Client: The target is a bacterial transposase IS200-like domain-containing protein: MPQRPISLQVGNFYHVYNRGNNRQAIFFERENYIYFLRLVREHLISNAVDIVAYCLMPNHYHFLVYLRDETLSDAMKSLSLSYTKAINKRFNRSGVLFQGRFQSIHILQTDYLINLSCYIHLNPVKAGLVQQPGEWEFSSYLEYAGLRAGTLPKTEYIKTQIEEKSAYQQFLADHNLPDSAGFKRLLLDD

The starting design is an 83-residue minibinder: DGEDSKIFQILAAKLVKDGDDFWIVLRVRYRPTGSRFIAELEFEEAEDAEDYLEMLLRGFTDLSDEVRRDIEEAIRELRRAQQ

Folding the sequences together gives this model.
Amino acid sequence: MPQRPISLQVGNFYHVYNRGNNRQAIFFERENYIYFLRLVREHLISNAVDIVAYCLMPNHYHFLVYLRDETLSDAMKSLSLSYTKAINKRFNRSGVLFQGRFQSIHILQTDYLINLSCYIHLNPVKAGLVQQPGEWEFSSYLEYAGLRAGTLPKTEYIKTQIEEKSAYQQFLADHNLPDSAGFKRLLLDD
Amino acid sequence: DGEDSKIFQILAAKLVKDGDDFWIVLRVRYRPTGSRFIAELEFEEAEDAEDYLEMLLRGFTDLSDEVRRDIEEAIRELRRAQQ
């Protein structure tokens, strides 16, 4: 079985994403998003992968994760297989759902994390799905903004870097965020 | 068009073949903070990997001579794989 050129390393942060095969939707109804997030708890969080931030889009997903053990590749494989099986059964389809294995970005310096989280949380706005990031139910923005008390994301990895005078949502609005087109081109996020 | 080089700086680029798949490994600096990251991007088709590398050459006008040469050699290797 092919292996990644650079091993995923314990104690490091990664941006992890994948998309639907041939850019097809991977989430077809609200219950699909909810089920996927349940699988994230069962396969990632239970196996020492902390979720720092996330966004589920109709045809792709983004996670920012921290690795406490060497489990990410196997955990993501199990998650994808479980989800694909459920979707195929639910919608009477067969075959692959995702475009190959998940893509990963090794984050070498943690001060990049807050900028990356802003990119992830703004994805639904930039895609025209909603007008404001808090209108998208399927991202961790709601926990970062204090609008939801969910336990899926461990927001402390980033929020401890923010001055207490600023709320995350004000930081996102005031901070000169990176050009999302550049992120999309560099990360194959399109 | 060069706008990508205002936000990101490509410090290194490498093509890695793994079975039937192609990986492009990039070491990148995020200019606003100076932070660095390593992108590992998988392509199932040589043509797609080639197109991506050509997009990098067009979008990053500040590539060092070494990085440019490495990308150009990777493109040539990918073209050979398509024959």

Where do they meet?

Consultant: The binder's third strand pairs with the target strand around S104 and H106. Its first two strands cover the target's N-terminal loop around P5, while its helices reach target R185 and L186. All structures and binding changes here come from computational prediction, not measurement.

Client: The first step is R36->V in strand 3, where the arginine contacts target L108 and Q109. Which direction does binding move?

Consultant: Nowhere much; the prediction is about level, so the start remains the parent, our best design so far. Valine still touches L108 and keeps the backbone hydrogen bond to Q109, suggesting the charge adds little.

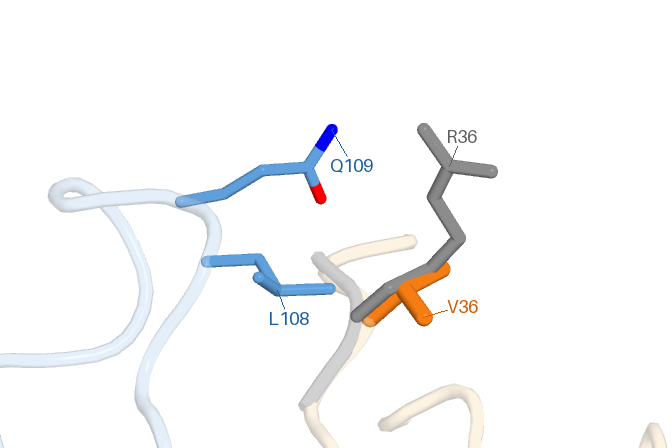
R36->V beside target L108 and Q109, with the old side chain gray, the new one orange and target residues blue. Here and below, any dashes link polar atoms that lie close in one sampled model; only those that persist from model to model count as bonds in the text.

Client: Next is T33->N/L41->Y. Loop residue T33 grazes target D111 and N115, and L41 in strand 3 rests on target L188. Does this variant retain less affinity than the parent?

Consultant: Yes, it is predicted to retain less, and no reliable complex emerges. Tyrosine may be too bulky there, but either substitution could be responsible.

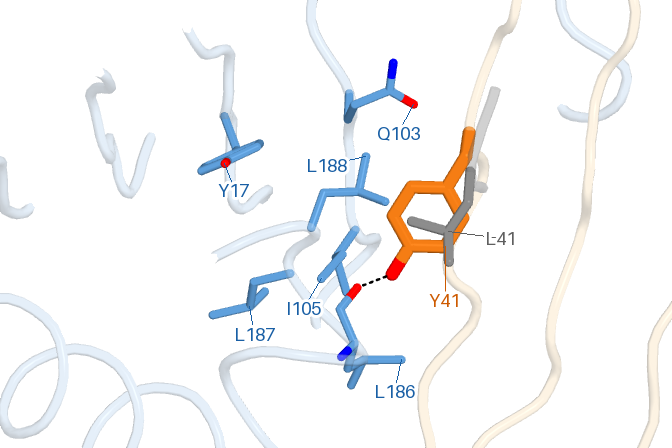
L41->Y near target Q103, I105 and L188.

Client: In strand 3, G34 skims target Q109, L41 meets target L188, and E42 forms a salt bridge with target R101. Would you keep G34->T/L41->I/E42->N or drop it?

Consultant: Drop it; predicted binding suffers. The binder's placement is uncertain, so contacts cannot tell us why.

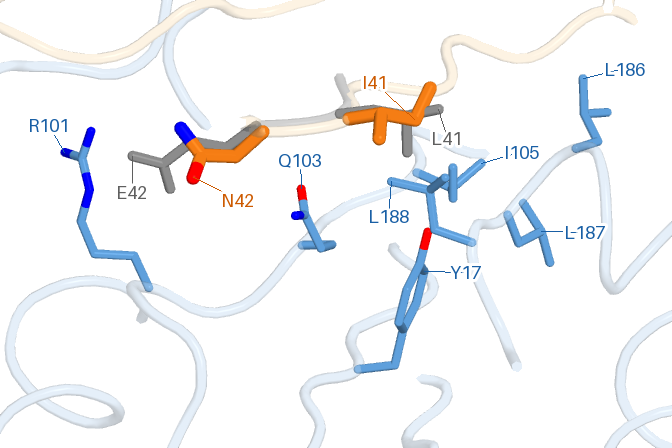
L41->I/E42->N overlaid on the parent's pose, near target R101, Q103 and L188.

Client: Binder D21 in strand 2 pairs with target R101. In strand 3, A39 brushes target S104 and I105, and E40 hydrogen-bonds to target I6 and S104. Where does D21->N/A39->S/E40->K take binding?

Consultant: Downward in the prediction, with no dependable pose. Removing two acids and adding a lysine may sit badly near the target's arginines.

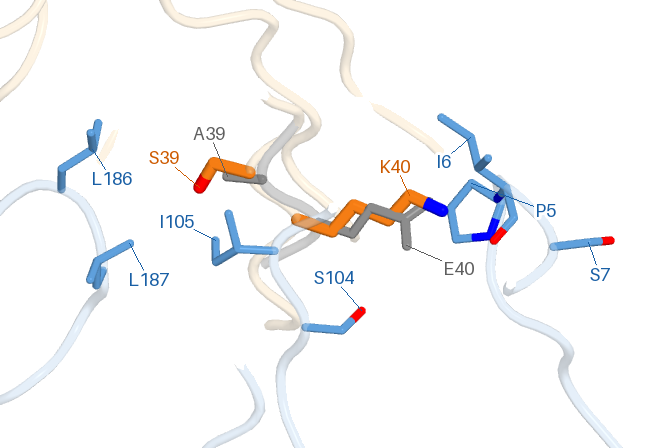
A39->S/E40->K on the parent's pose, beside target I6, S104 and I105.

Client: E40->Q alone changes that same glutamate against target I6 and S104. Does it lose affinity?

Consultant: No, it is predicted to hold more, and becomes the parent. Glutamine keeps the I6 packing and the hydrogen bonds to both residues' backbones, though the additional bond to S104 goes. Binder I7 gains contact with target P178. Perhaps a neutral amide is easier to shield from water than a carboxylate.

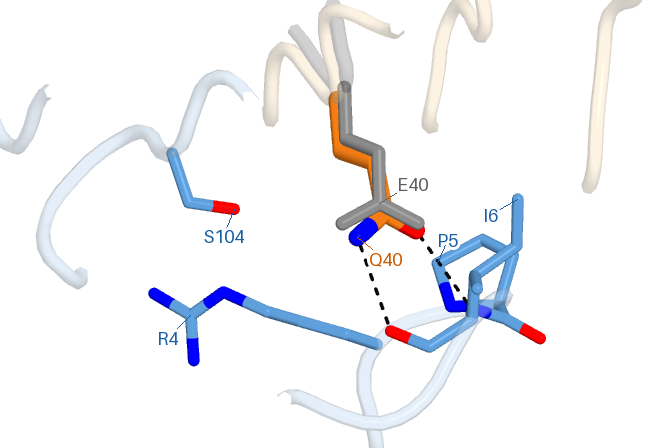
E40->Q among target R4, P5, I6 and S104.

Client: In strand 2, V25 touches target P5, and Y30 meets target Y112 and N115. F37 in strand 3 lies against target I105, Y112 and L186. Is V25->L/Y30->H/F37->R worth keeping?

Consultant: Drop it; computed binding falls sharply, and the pose is unresolved. Putting arginine's charge into a hydrophobic patch is a plausible cause, though it is not isolated.

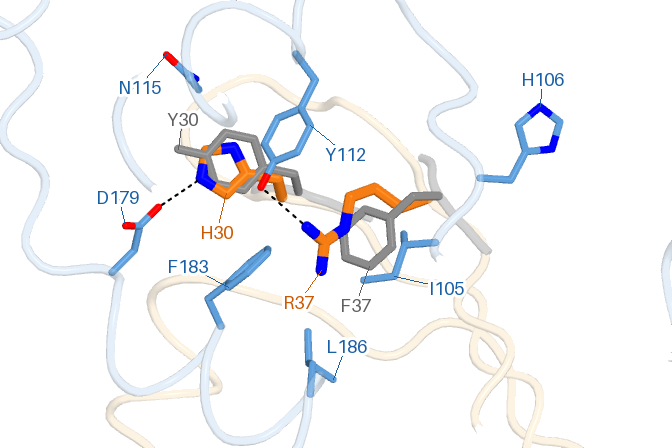
Y30->H/F37->R near target I105, Y112, N115 and L186.

Client: Binder G34 sits near target Q109, and binder E42 pairs with target R101. Y52 in helix 2 contacts target L186 and L188, hydrogen-bonding to the L186 backbone. Which way does G34->I/E42->G/Y52->R move binding?

Consultant: Downward, by prediction. There is no trustworthy pose, but glycine might loosen the strand, and arginine might replace the aromatic packing poorly.

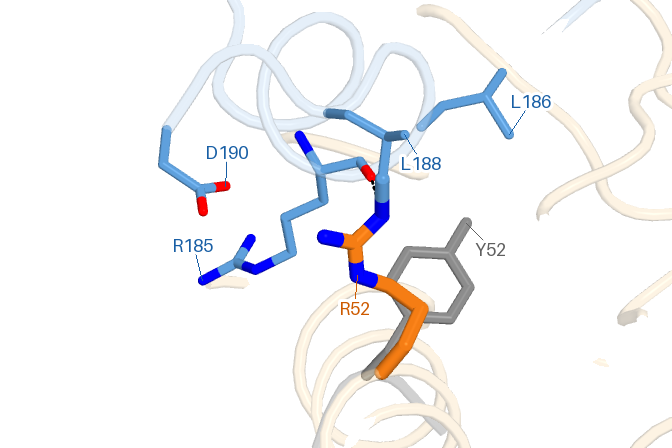
Y52->R beside target R185, L186, L188 and D190.

Client: D18 in strand 1 touches target P2 and hydrogen-bonds to the target's Q3 backbone, while binder F37 occupies that hydrophobic patch. Does D18->L/F37->M retain less affinity?

Consultant: No, it is expected to hold far more, and is the new parent. Leucine lies along target Q3, R4 and P5. Methionine keeps target I105 and Y112 and trades L186 for I107. Binder A39 settles onto target I105, while binder F60 leaves target L186. Better nonpolar fit at either site could explain the gain.

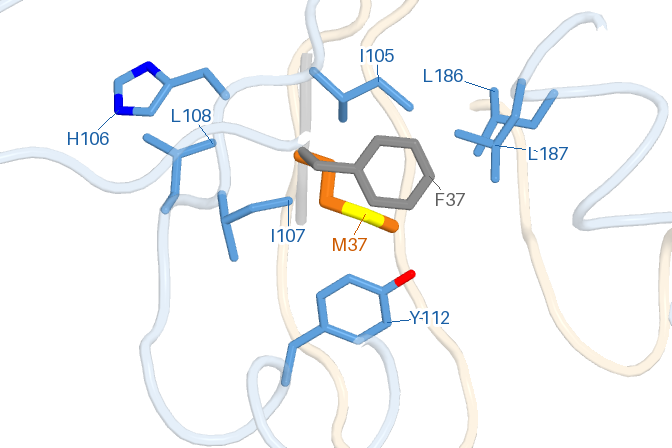
F37->M among target I105, I107, Y112 and L186.

Client: Would you keep M37->V, replacing the methionine against target I105, I107 and Y112?

Consultant: Drop it; modelled binding weakens. Valine touches the same residues, and binder Y30 gains target F183, but binder Y52 loses its hydrogen bond to target L186. A short, branched side chain probably fills the patch less well.

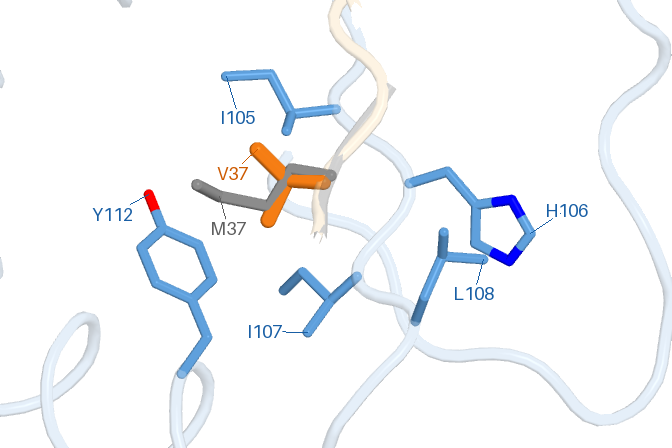
M37->V beside target I105, I107 and Y112.

Client: I7 in helix 1 lightly touches target F183, binder T33 grazes target D111 and N115, and binder A39 rests on target I105. How does binding move with I7->L/T33->H/A39->S?

Consultant: Steeply downward in the prediction, without a credible pose. Serine's hydroxyl may be unwelcome against I105, although the other substitutions could contribute.

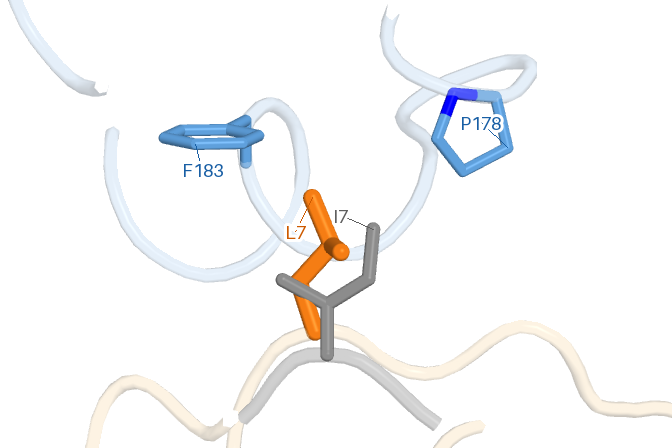
I7->L overlaid on the parent's pose, near target P178 and F183.

Client: W23 in strand 2 covers target R4 and P5. Binder A39 meets target I105, and binder Q40 bonds to the target's I6 and S104 backbones. Does W23->N/A39->V/Q40->I hold less affinity?

Consultant: Yes, far less is predicted, and placement is unclear. Losing tryptophan's broad face, crowding position 39 or removing glutamine's amide could each hurt.

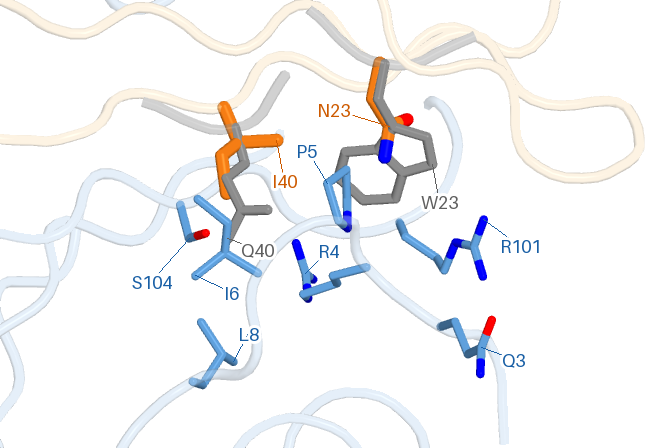
W23->N/Q40->I on the parent's pose, near target R4, P5, I6 and S104.

Client: Q40->N shortens the side chain that reaches target I6. Keep or drop?

Consultant: Drop it; expected binding declines. Backbone pairing with target S104 survives, but asparagine neither packs against I6 nor bonds to it, although binder I38 now touches it. The amide apparently needs glutamine's extra reach.

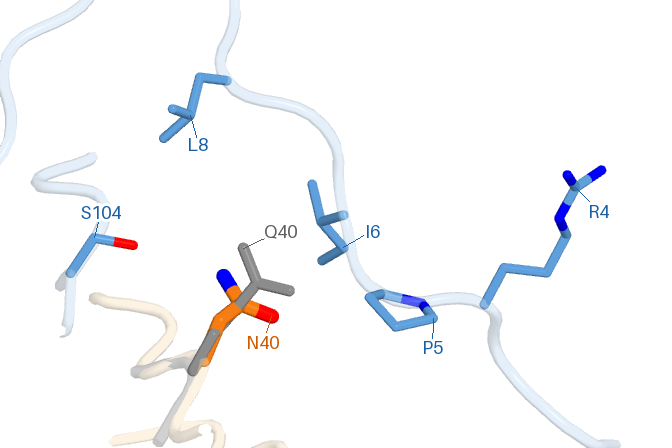
Q40->N beside target P5, I6 and S104.

Client: F8 in strand 1 nestles against target G182, F183 and L186, and binder A39 against target I105. Which direction for F8->L/A39->E?

Consultant: Predicted binding drops a long way, leaving no convincing complex. Leucine may underfill the ring's space, or glutamate may bury a charge.

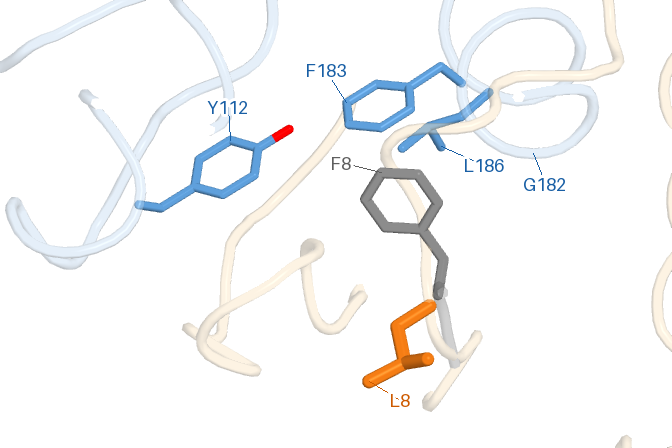
F8->L laid onto the parent's pose, near target G182, F183 and L186.

Client: S35 in strand 3 hydrogen-bonds to target D111 and touches target Y112, while M55 in helix 2 leans on target R185. Does S35->N/M55->L retain less affinity?

Consultant: Yes, less, as computed. Asparagine keeps serine's partners and adds a hydrogen bond to target Q109, but leucine scarcely reaches R185. The lost packing may outweigh the new bond.

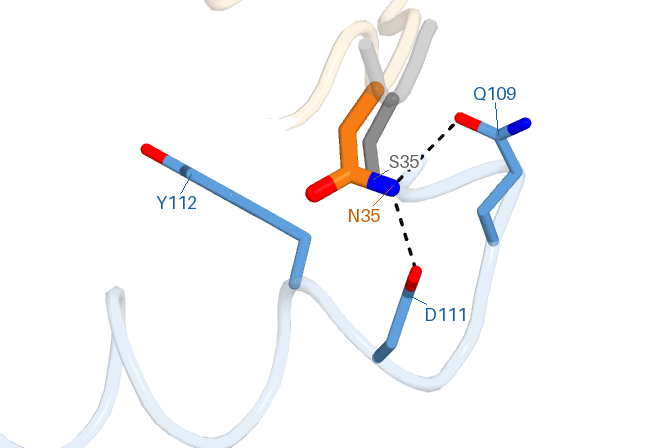
S35->N with target Q109, D111 and Y112.

Client: D4 in helix 1 bonds to the target's G182 backbone and forms a salt bridge with target R185. Binder E42 bonds to target R101 and Q103, and the binder's loop residue E44 skims target G100. Would you keep D4->L/E42->P/E44->K?

Consultant: Keep it; predicted binding improves greatly. Leucine still packs against G182 and R185, proline contacts target R101, F102 and Q103, and lysine brushes target Q99 and G100. Binder L18 and W23 gain target P2 and R101 respectively, while binder Y30 leaves target N115 and hydrogen-bonds to target D179. Nonpolar packing may be worth more here than the lost salt bridges, though no substitution earns the credit alone.

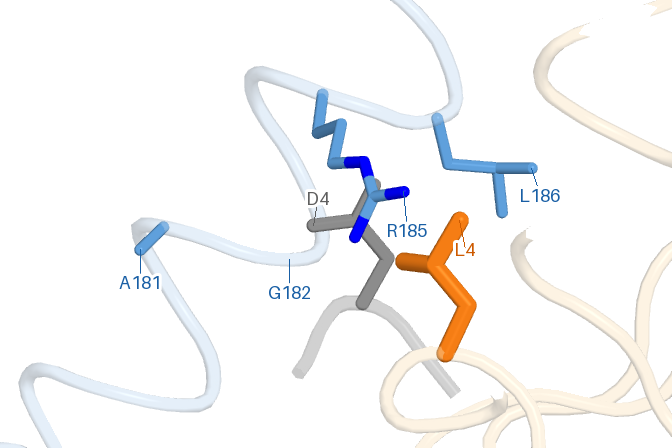
D4->L beside target G182, R185 and L186.

Client: Which design is best overall?

Consultant: The one carrying D4->L/D18->L/F37->M/E40->Q/E42->P/E44->K, predicted to bind far better than the start: DGELSKIFQILAAKLVKLGDDFWIVLRVRYRPTGSRMIAQLPFKEAEDAEDYLEMLLRGFTDLSDEVRRDIEEAIRELRRAQQ

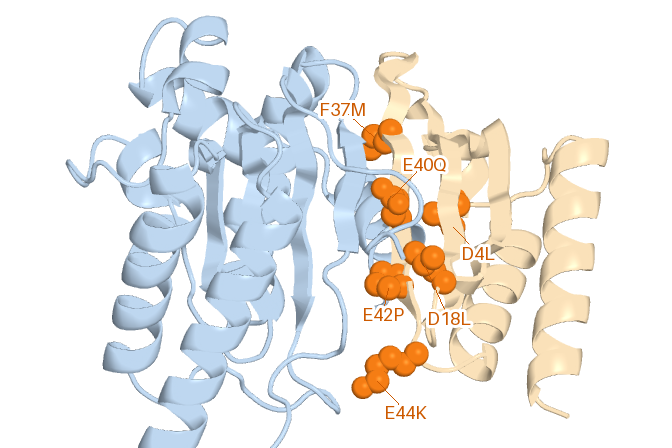
The final complex, with the target pale blue, the binder pale orange and side chains that differ from the start as orange spheres.

Client: What does this target want from a binder?

Consultant: The predictions favor a binder strand paired with target S104, H106 and L108. The clearest side-chain preferences lie along it: a long, neutral amide at 40 to reach target I6, and methionine over valine at 37 against target I105, I107 and Y112. Position 36 tolerates valine.

Grouped substitutions suggest, less firmly, leucines at binder positions 4 and 18 and proline at 42. They also support keeping the binder's aromatic F8, W23, Y30 and Y52, its small A39 and its long M55. Avoid shortening 37 or 40, and be wary of charged or polar side chains facing target I105.